The starting design is a 63-residue, three-helix minibinder set against a BFN domain-containing protein from Actinomycetota.

Target sequence: MVPLELVGVRVEVPANTPMVLLREQEGRHRLLPIYIGSPEASSIHYALEGVEPPRPLTHDLFLAALEALGASVSQIIVTEMKDRTFYAEVHMTSEHGDKIISSRPSDAIALAVRCGAPLFASDELMDAQGQEPPAEPEEDAAEIIDEFKDFLEDLNPEDFA

Starting design: GKEEAIKEYKREIKEKLDEKYKEGGTLFDYLIMFSNAYLTLKEEFGMVEKAQERFRKFLEKYQ

Predicted starting complex, target first:
């Protein structure tokens, strides 16, 4: 199994399609992009920012329910892709034994971010779907950063409700 | 108030970008940070649709 870290949630434009980006922790540092739904992207984003949302999210309730039953998430594994769909497993432990359930990667990742469970991919999946990271930093990276800073400053108070 | 919170967030993101640059971040690292800023300003600070569209056009330059 390949240990992964969650890099973040990215918005693919112009389609405005959210994607989670996972990265191999060691070795080649390959990337695993997984397109997800907007509700799941928001759930992951809130958890990554450490911000309490205005109302409890489903993933918070799920973990509370596990705790109430004396169980916890032990690990998350992105296992395979079939017919362009990624599959994951949620591994759980309790006093009554270990359980494994099938899950969407988006839900599994949202749980892992909240509870600190380690993330993995199967070696086969990483070999098939892992992407080499971009080459060295662009020599004009400072310019790109400055362009973004200028864009941020052009956002006016009226741009926010 | 909200306007001050947005100003503080902008300052924080600019500082994080500078720190990442000093660490030797890749272009990909910066693009993720840009997307995270987009999501935060949209989800937490209520960026209006017209501004969201402008932001997405900025992001498109790097895809």
């Amino acid at each position: 199994m390949v240990p992964l870290e969650l890099v973040g949630v990215r918005v693919e434009v112009p389609a405005n399609t959210p994607m989670v980006l996972l990265r191999e922790q060691e070795g080649r540092h390959r990337l695993l992009p997984i397109y997800i739904g907007s509700p799941e992207a928001s759930s992951i984003h809130y958890a990554l920012e450490g911000v309490e949302p205005p109302r409890p999210l489903t993933h918070d309730l799920f973990l509370a329910a596990l705790e109430a039953l004396g169980a916890s998430v032990s690990q998350i594994i992105v296992t395979e892709m079939k017919d362009r769909t990624f599959y994951a497993e949620v591994h759980m432990t309790s006093e009554h034994g270990d359980k494994i359930i099938s899950s969407r990667p988006s839900d599994a990742i949202a749980l892992a971010v909240r509870c600190g469970a380690p993330l993995f991919a199967s070696d086969e999946l990483m070999d098939a779907q892992g992407q080499e990271p971009p080459a060295e930093p662009e020599e004009d990276a400072a310019e790109i950063i400055d362009e973004f800073k200028d864009f941020l400053e052009d956002l006016n108070p009226e741009d926010f409700a | 108030g909200k306007e001050e919170a947005i100003k503080e967030y902008k300052r924080e993101i600019k500082e994080k970008l500078d720190e990442k640059y000093k660490e030797g971040g890749t272009l990909f690292d910066y693009l993720i940070m840009f997307s995270n800023a987009y999501l935060t300003l949209k989800e937490e600070f209520g960026m209006v649709e017209k501004a969201q569209e402008r932001f997405r056009k900025f992001l498109e330059k790097y895809q």

The binder's second helix lies across the target's strands around Val9, Arg10 and Val11. All three helices also meet the target's C-terminal stretch, whose Ile144, Phe148, Phe151 and Phe160 offer a largely nonpolar surface. The structures and binding effects described here are a prediction model's presumably reasonable guesses, not measurements. Each trial is compared with the incumbent, the best design so far.

## Trial 1: position 36

The mutation is serine in place of Asn36, a second-helix residue that only grazes target Val9 and His45. Predicted binding is improved, and this design becomes the incumbent. Ser36 hydrogen-bonds to target Glu49; the shorter side chain probably positions its polar group better.

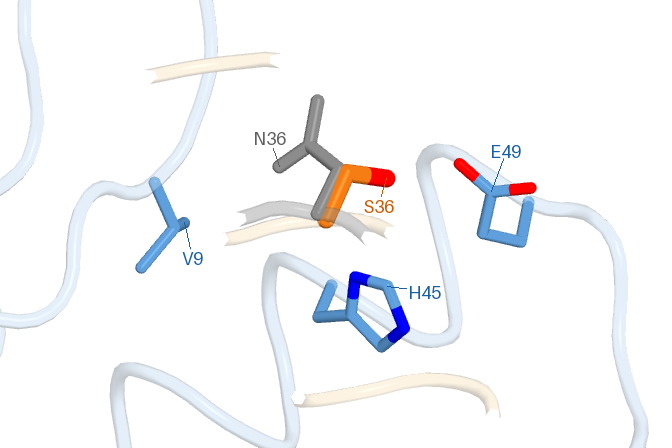
Serine in place of Asn36 near target Val9, His45 and Glu49, with the old side chain gray, the new one orange and target residues blue. The close-ups each come from a single predicted structure, whose polar contacts are dashed; some don't hold up in repeat predictions, and the text doesn't count them.

## Trial 2: positions 38 and 43

The second helix receives histidine in place of Tyr38, which rests on target Val11, and glutamine in place of Glu43, which hydrogen-bonds to target Ser42. The modelled interaction gets weaker, and both are dropped. Gln43 keeps the bond, but His38 finds no steady partner, and binder Gln63 loses its bond to the target's Val11 backbone. Lost tyrosine packing is a plausible cause, though neither mutation is tested alone.

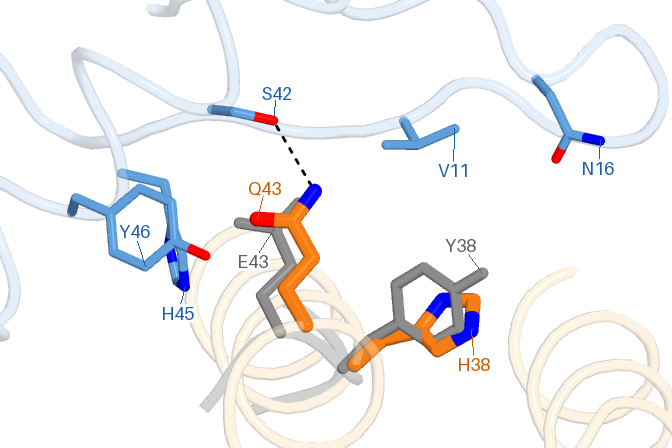
Histidine in place of Tyr38 and glutamine in place of Glu43, with target Val11, Asn16 and Ser42.

## Trial 3: position 63

This trial puts asparagine in place of Gln63, the terminal residue, which touches target Val13 and hydrogen-bonds to the Val11 backbone. Predicted binding is essentially unchanged, so glutamine stays. The shorter amide bonds to the target's Val13 backbone instead, apparently an even exchange.

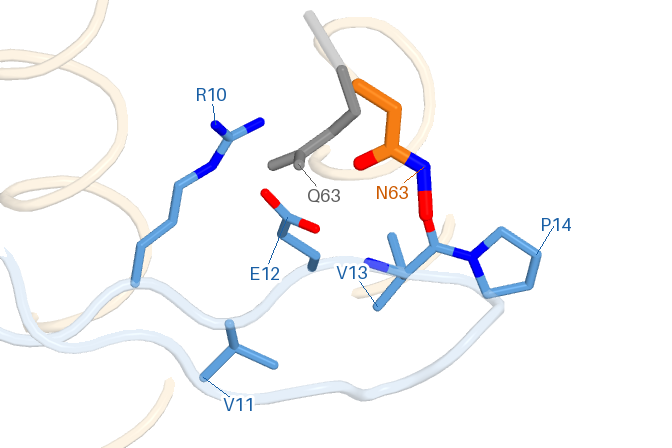
Asparagine in place of Gln63, with target Val11, Glu12 and Val13.

## Trial 4: position 35

Ser35, in the second helix, lies against target Arg10 and hydrogen-bonds to the Val11 backbone. With alanine in its place, the design comes out behind in the prediction and is discarded. Ala35 still touches Arg10 but has no hydroxyl to make the bond, which likely explains the loss. Binder Glu43 and Gln63 also lose hydrogen bonds to the target.

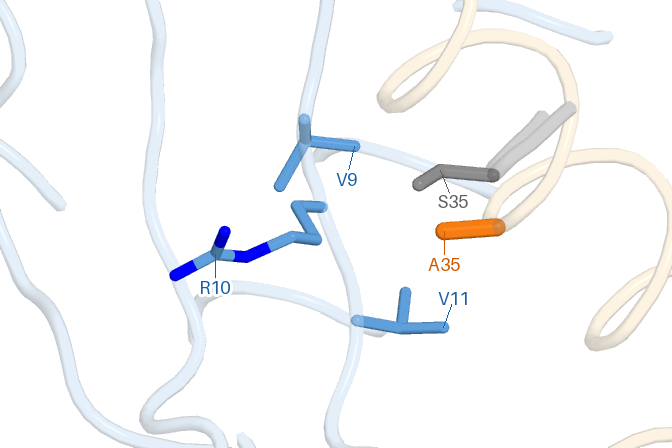
Alanine in place of Ser35, with target Val9, Arg10 and Val11.

## Trial 5: position 28

Near the start of the second helix comes valine in place of Phe28, which nestles against target Leu31 and Pro134. The result is expected to be a much stronger binder and becomes the incumbent. Val28 keeps both contacts, and binder Leu27 gains a backbone hydrogen bond to target Glu136, although Gln63 loses its bond to target Val11. The smaller side chain may let the helix settle closer, but the contacts hardly explain so large a gain.

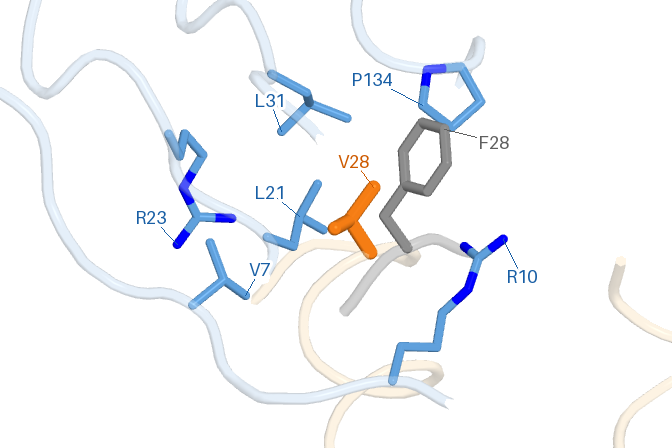
Valine in place of Phe28, with target Leu21, Leu31 and Pro134.

## Trial 6: position 48

The mutation is isoleucine in place of Val48, a loop residue that touches target Asp159, Phe160 and Ala161 and forms a backbone-to-backbone hydrogen bond with Asp159. The prediction barely moves, and valine stays. Ile48 reproduces every contact, so its extra carbon seems to add nothing.

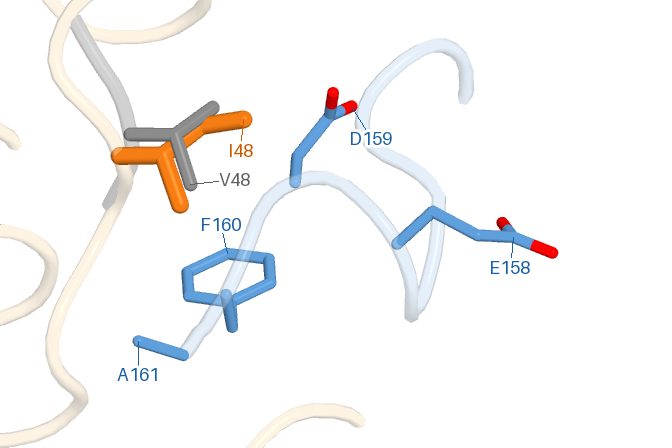
Isoleucine in place of Val48, with target Asp159, Phe160 and Ala161.

## Trial 7: position 10

In the first helix, Lys10 leans on target Leu152 and hydrogen-bonds to the backbones of Leu152 and Leu155. With isoleucine in its place, predicted binding is about the same, and lysine is retained. Ile10 keeps only the packing, suggesting that those bonds contribute little overall.

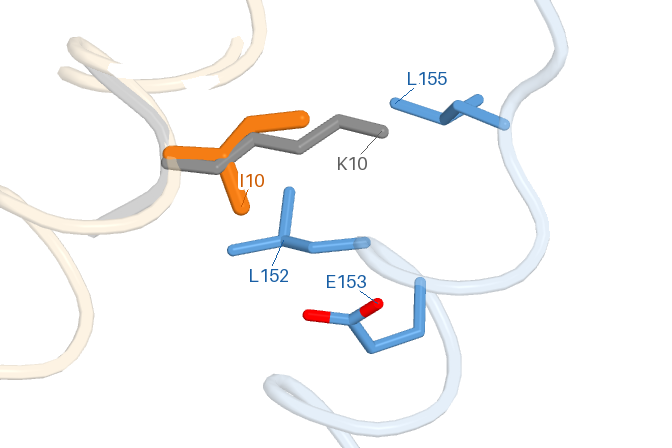
Isoleucine in place of Lys10, with target Leu152, Glu153 and Leu155.

## Trial 8: positions 6 and 44

This trial pairs leucine in place of Ile6, a first-helix contact of target Phe160, with aspartate in place of Glu44, a second-helix contact of target Val51. The modelled interaction holds level, and neither is kept. Leu6 still meets Phe160, while Asp44 leaves Val51 and only brushes target Tyr46. Both preserve their chemical character, which may explain the tie.

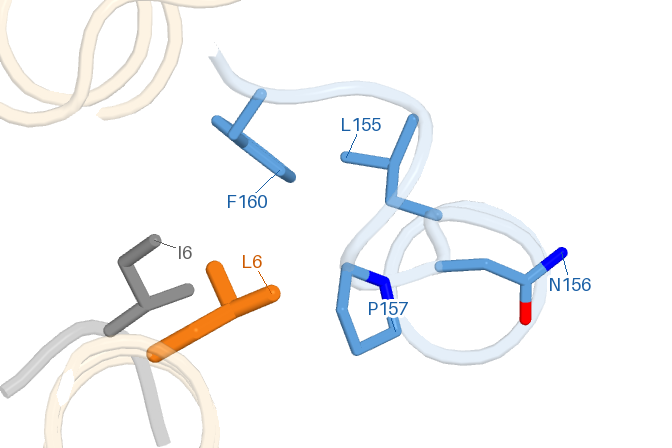
Leucine in place of Ile6, with target Leu155, Pro157 and Phe160.

## Trial 9: position 35

Here the binder has threonine in place of Ser35, the residue that touches target Arg10 and bonds to the Val11 backbone. Predicted binding is reduced, so serine stays. Thr35 presses against both residues but lacks the hydrogen bond, perhaps because its methyl group misaligns the hydroxyl. Alanine also lost this bond, which strengthens the case that it matters.

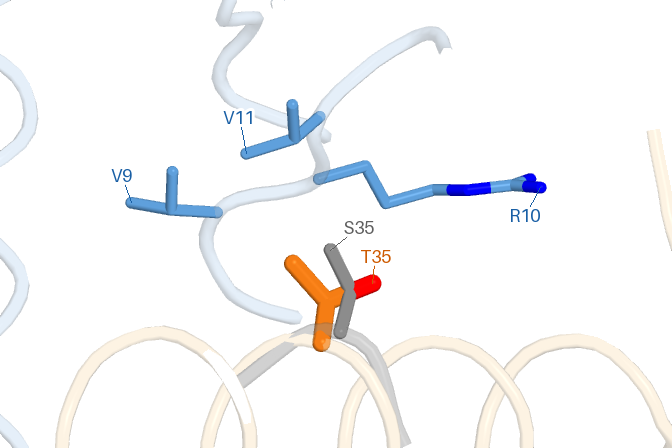
Threonine in place of Ser35, with target Val9, Arg10 and Val11.

## Trial 10: position 10

The charge is reversed with glutamate in place of Lys10, which bonds to the backbones of target Leu152 and Leu155. The design comes out level in the prediction and is set aside. Glu10 scarcely reaches either residue, while binder Lys14 picks up contact with Leu152. Together with the isoleucine result, this suggests a tolerant position.

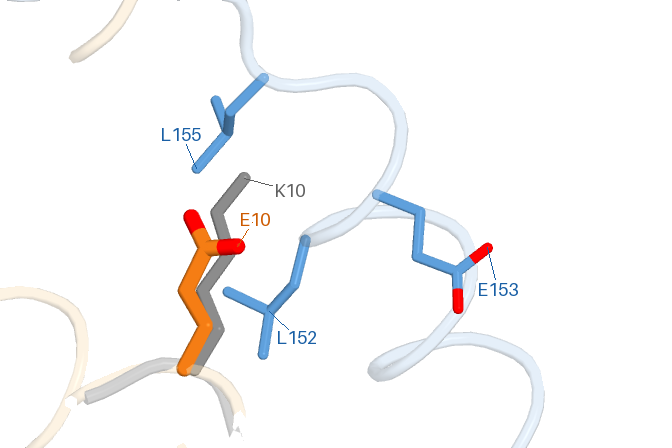
Glutamate in place of Lys10, with target Leu152, Glu153 and Leu155.

## Trial 11: positions 32 and 62

The second helix takes threonine in place of Ile32, which covers target Val7, Gly8, Arg10 and Leu21. The third takes arginine in place of Tyr62, which touches target Ile144 and hydrogen-bonds to Glu147. The modelled interaction gets stronger, and both enter the incumbent. Thr32 gives up only Leu21, while Arg62 keeps Ile144 and forms salt bridges with target Glu139 and Glu147. A positive charge plausibly suits this acidic patch, but the two mutations' effects cannot be separated.

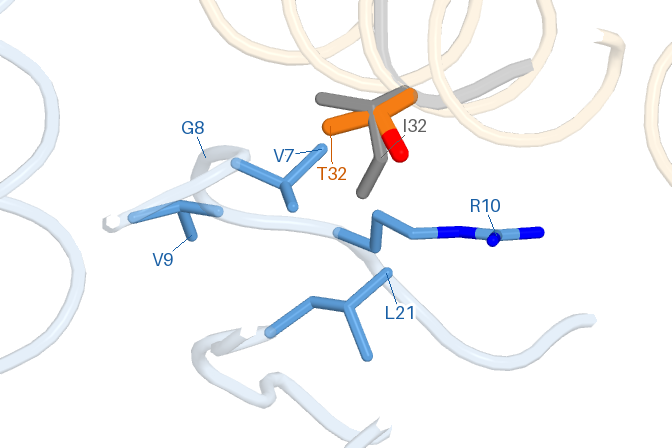
Threonine in place of Ile32, with target Val7, Gly8, Arg10 and Leu21.

## Trial 12: position 18

The first helix receives tryptophan in place of Asp18, the salt-bridge partner of target Lys149. Predicted binding is unchanged, and aspartate remains. Trp18 makes no lasting contact, so the bridge appears dispensable, as solvent-exposed ion pairs often are.

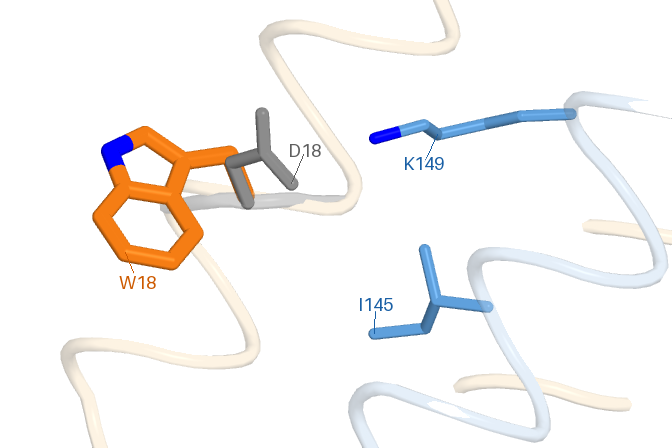
Tryptophan in place of Asp18, with target Ile145 and Lys149.

## Trial 13: position 39

Leu39, in the second helix, sits against target Val9, Val11 and His45. With glutamine in its place, the design is expected to bind about as well, and leucine is kept. Gln39 still touches Val11 and His45 and hydrogen-bonds to the Val9 backbone, possibly offsetting lost nonpolar contact.

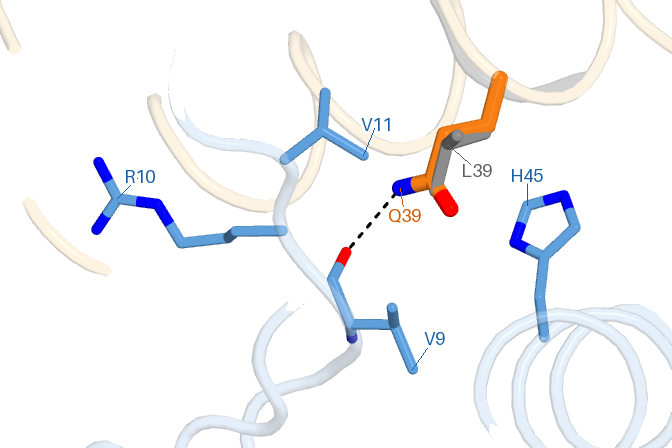
Glutamine in place of Leu39, with target Val9, Val11 and His45.

## Trial 14: positions 27 and 41

The second helix takes valine in place of Leu27, which touches target Pro137 and bonds through its backbone to Glu136, and phenylalanine in place of Leu41, which touches target Phe160. The prediction shows no real difference, and neither is adopted. Val27 preserves the bond, which needs no particular side chain. Phe41 additionally reaches target Leu152 and Leu155, yet the broader contact brings the pair no evident benefit.

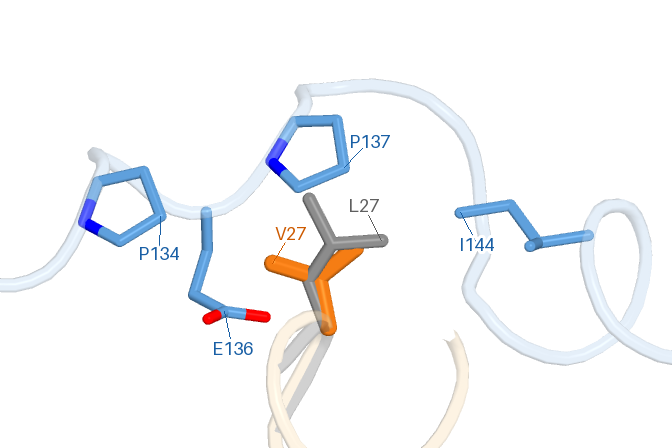
Valine in place of Leu27, with target Pro134, Glu136 and Pro137.

## Trial 15: position 13

The mutation is lysine in place of Ile13, a first-helix residue only skimming target Leu152. Predicted binding stays much the same, and isoleucine remains. Lys13 has just glancing contact with target Glu49 and Phe148, probably too little to matter.

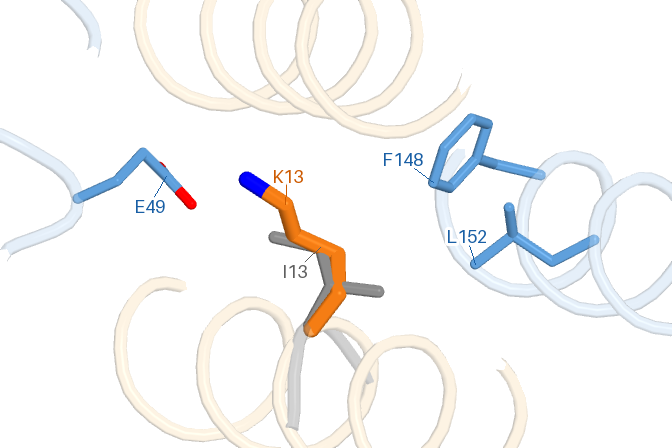
Lysine in place of Ile13, with target Glu49, Phe148 and Leu152.

## Trial 16: positions 34 and 38

The second helix gets leucine in place of Phe34, which rests on target Ile144 and Phe148, and leucine in place of Tyr38, which touches target Val11 and now hydrogen-bonds to Asn16. This design is expected to be a weaker binder and is discarded. Leu34 trades Ile144 for target Leu152, Leu38 has no steady contact, and binder Leu17, Tyr21 and Tyr30 each lose a contact, although others form elsewhere. The rings likely fill this space better, but neither mutation can be blamed alone.

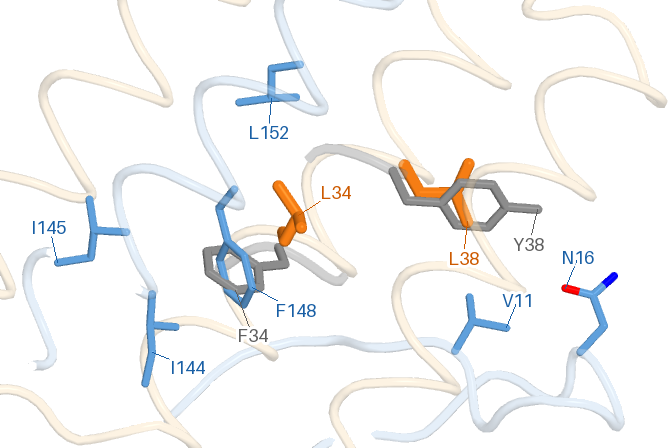
Leucine in place of both Phe34 and Tyr38, with target Val11, Asn16, Ile144 and Phe148.

## Trial 17: position 21

The first helix has arginine in place of Tyr21, which hydrogen-bonds to target Asp140 and lies on Ala141, Ala142 and Ile145. The modelled interaction is about equally strong, so tyrosine stays. Arg21 loses the bond but keeps the packing, its long carbon chain presumably standing in for the ring.

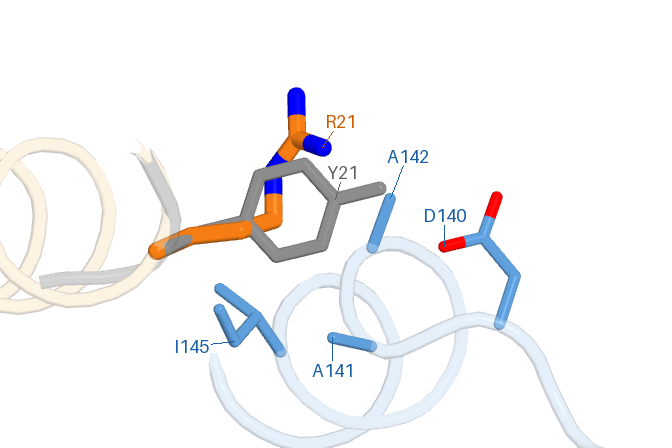
Arginine in place of Tyr21, with target Asp140, Ala141, Ala142 and Ile145.

## The final design

The best design is the incumbent from trial 11, carrying Val28, Thr32, Ser36 and Arg62. It comes out far ahead of the start in the prediction, with a confidently modelled interface. Its Ser36 now bonds to the target's Val9 backbone rather than Glu49.

Final sequence: GKEEAIKEYKREIKEKLDEKYKEGGTLVDYLTMFSSAYLTLKEEFGMVEKAQERFRKFLEKRQ

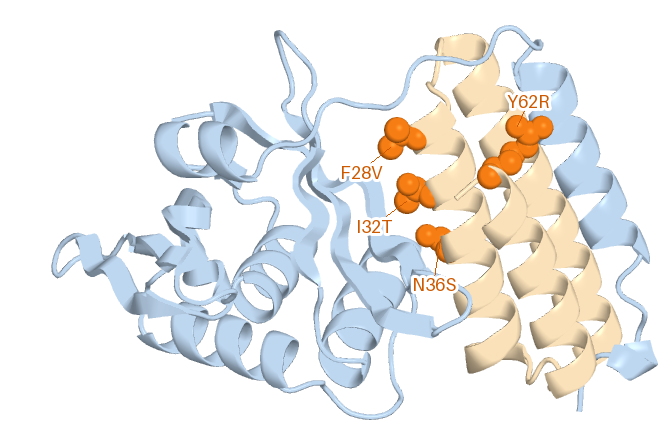
The whole final complex, with the target pale blue, the binder pale orange and side chains that differ from the start as orange spheres.

## What this target wants

Along the target's strands, the predictions favor small side chains on the binder's second helix. Valine at 28, against target Leu31 and Pro134, brings the largest predicted gain, and serines at 35 and 36 supply hydroxyls to the target's backbone. Arginine at 62, facing target Glu139 and Glu147, is favored in combination with threonine at 32.

The target's Phe148, Phe151 and Phe160 are covered by nonpolar binder residues, including Phe34, Leu41, Phe45, Phe55 and Phe58, though most of these go untested. The predictions also lean toward keeping Phe34 and Tyr38 as they are, on evidence from paired mutations only.

Binder positions 10, 13, 18, 21, 39, 48 and 63 accept the substitutions tried without predicted gain. The choices to avoid, as modelled, are a bulky ring at 28, alanine or threonine at 35, and replacements that cost position 38 its contact with target Val11.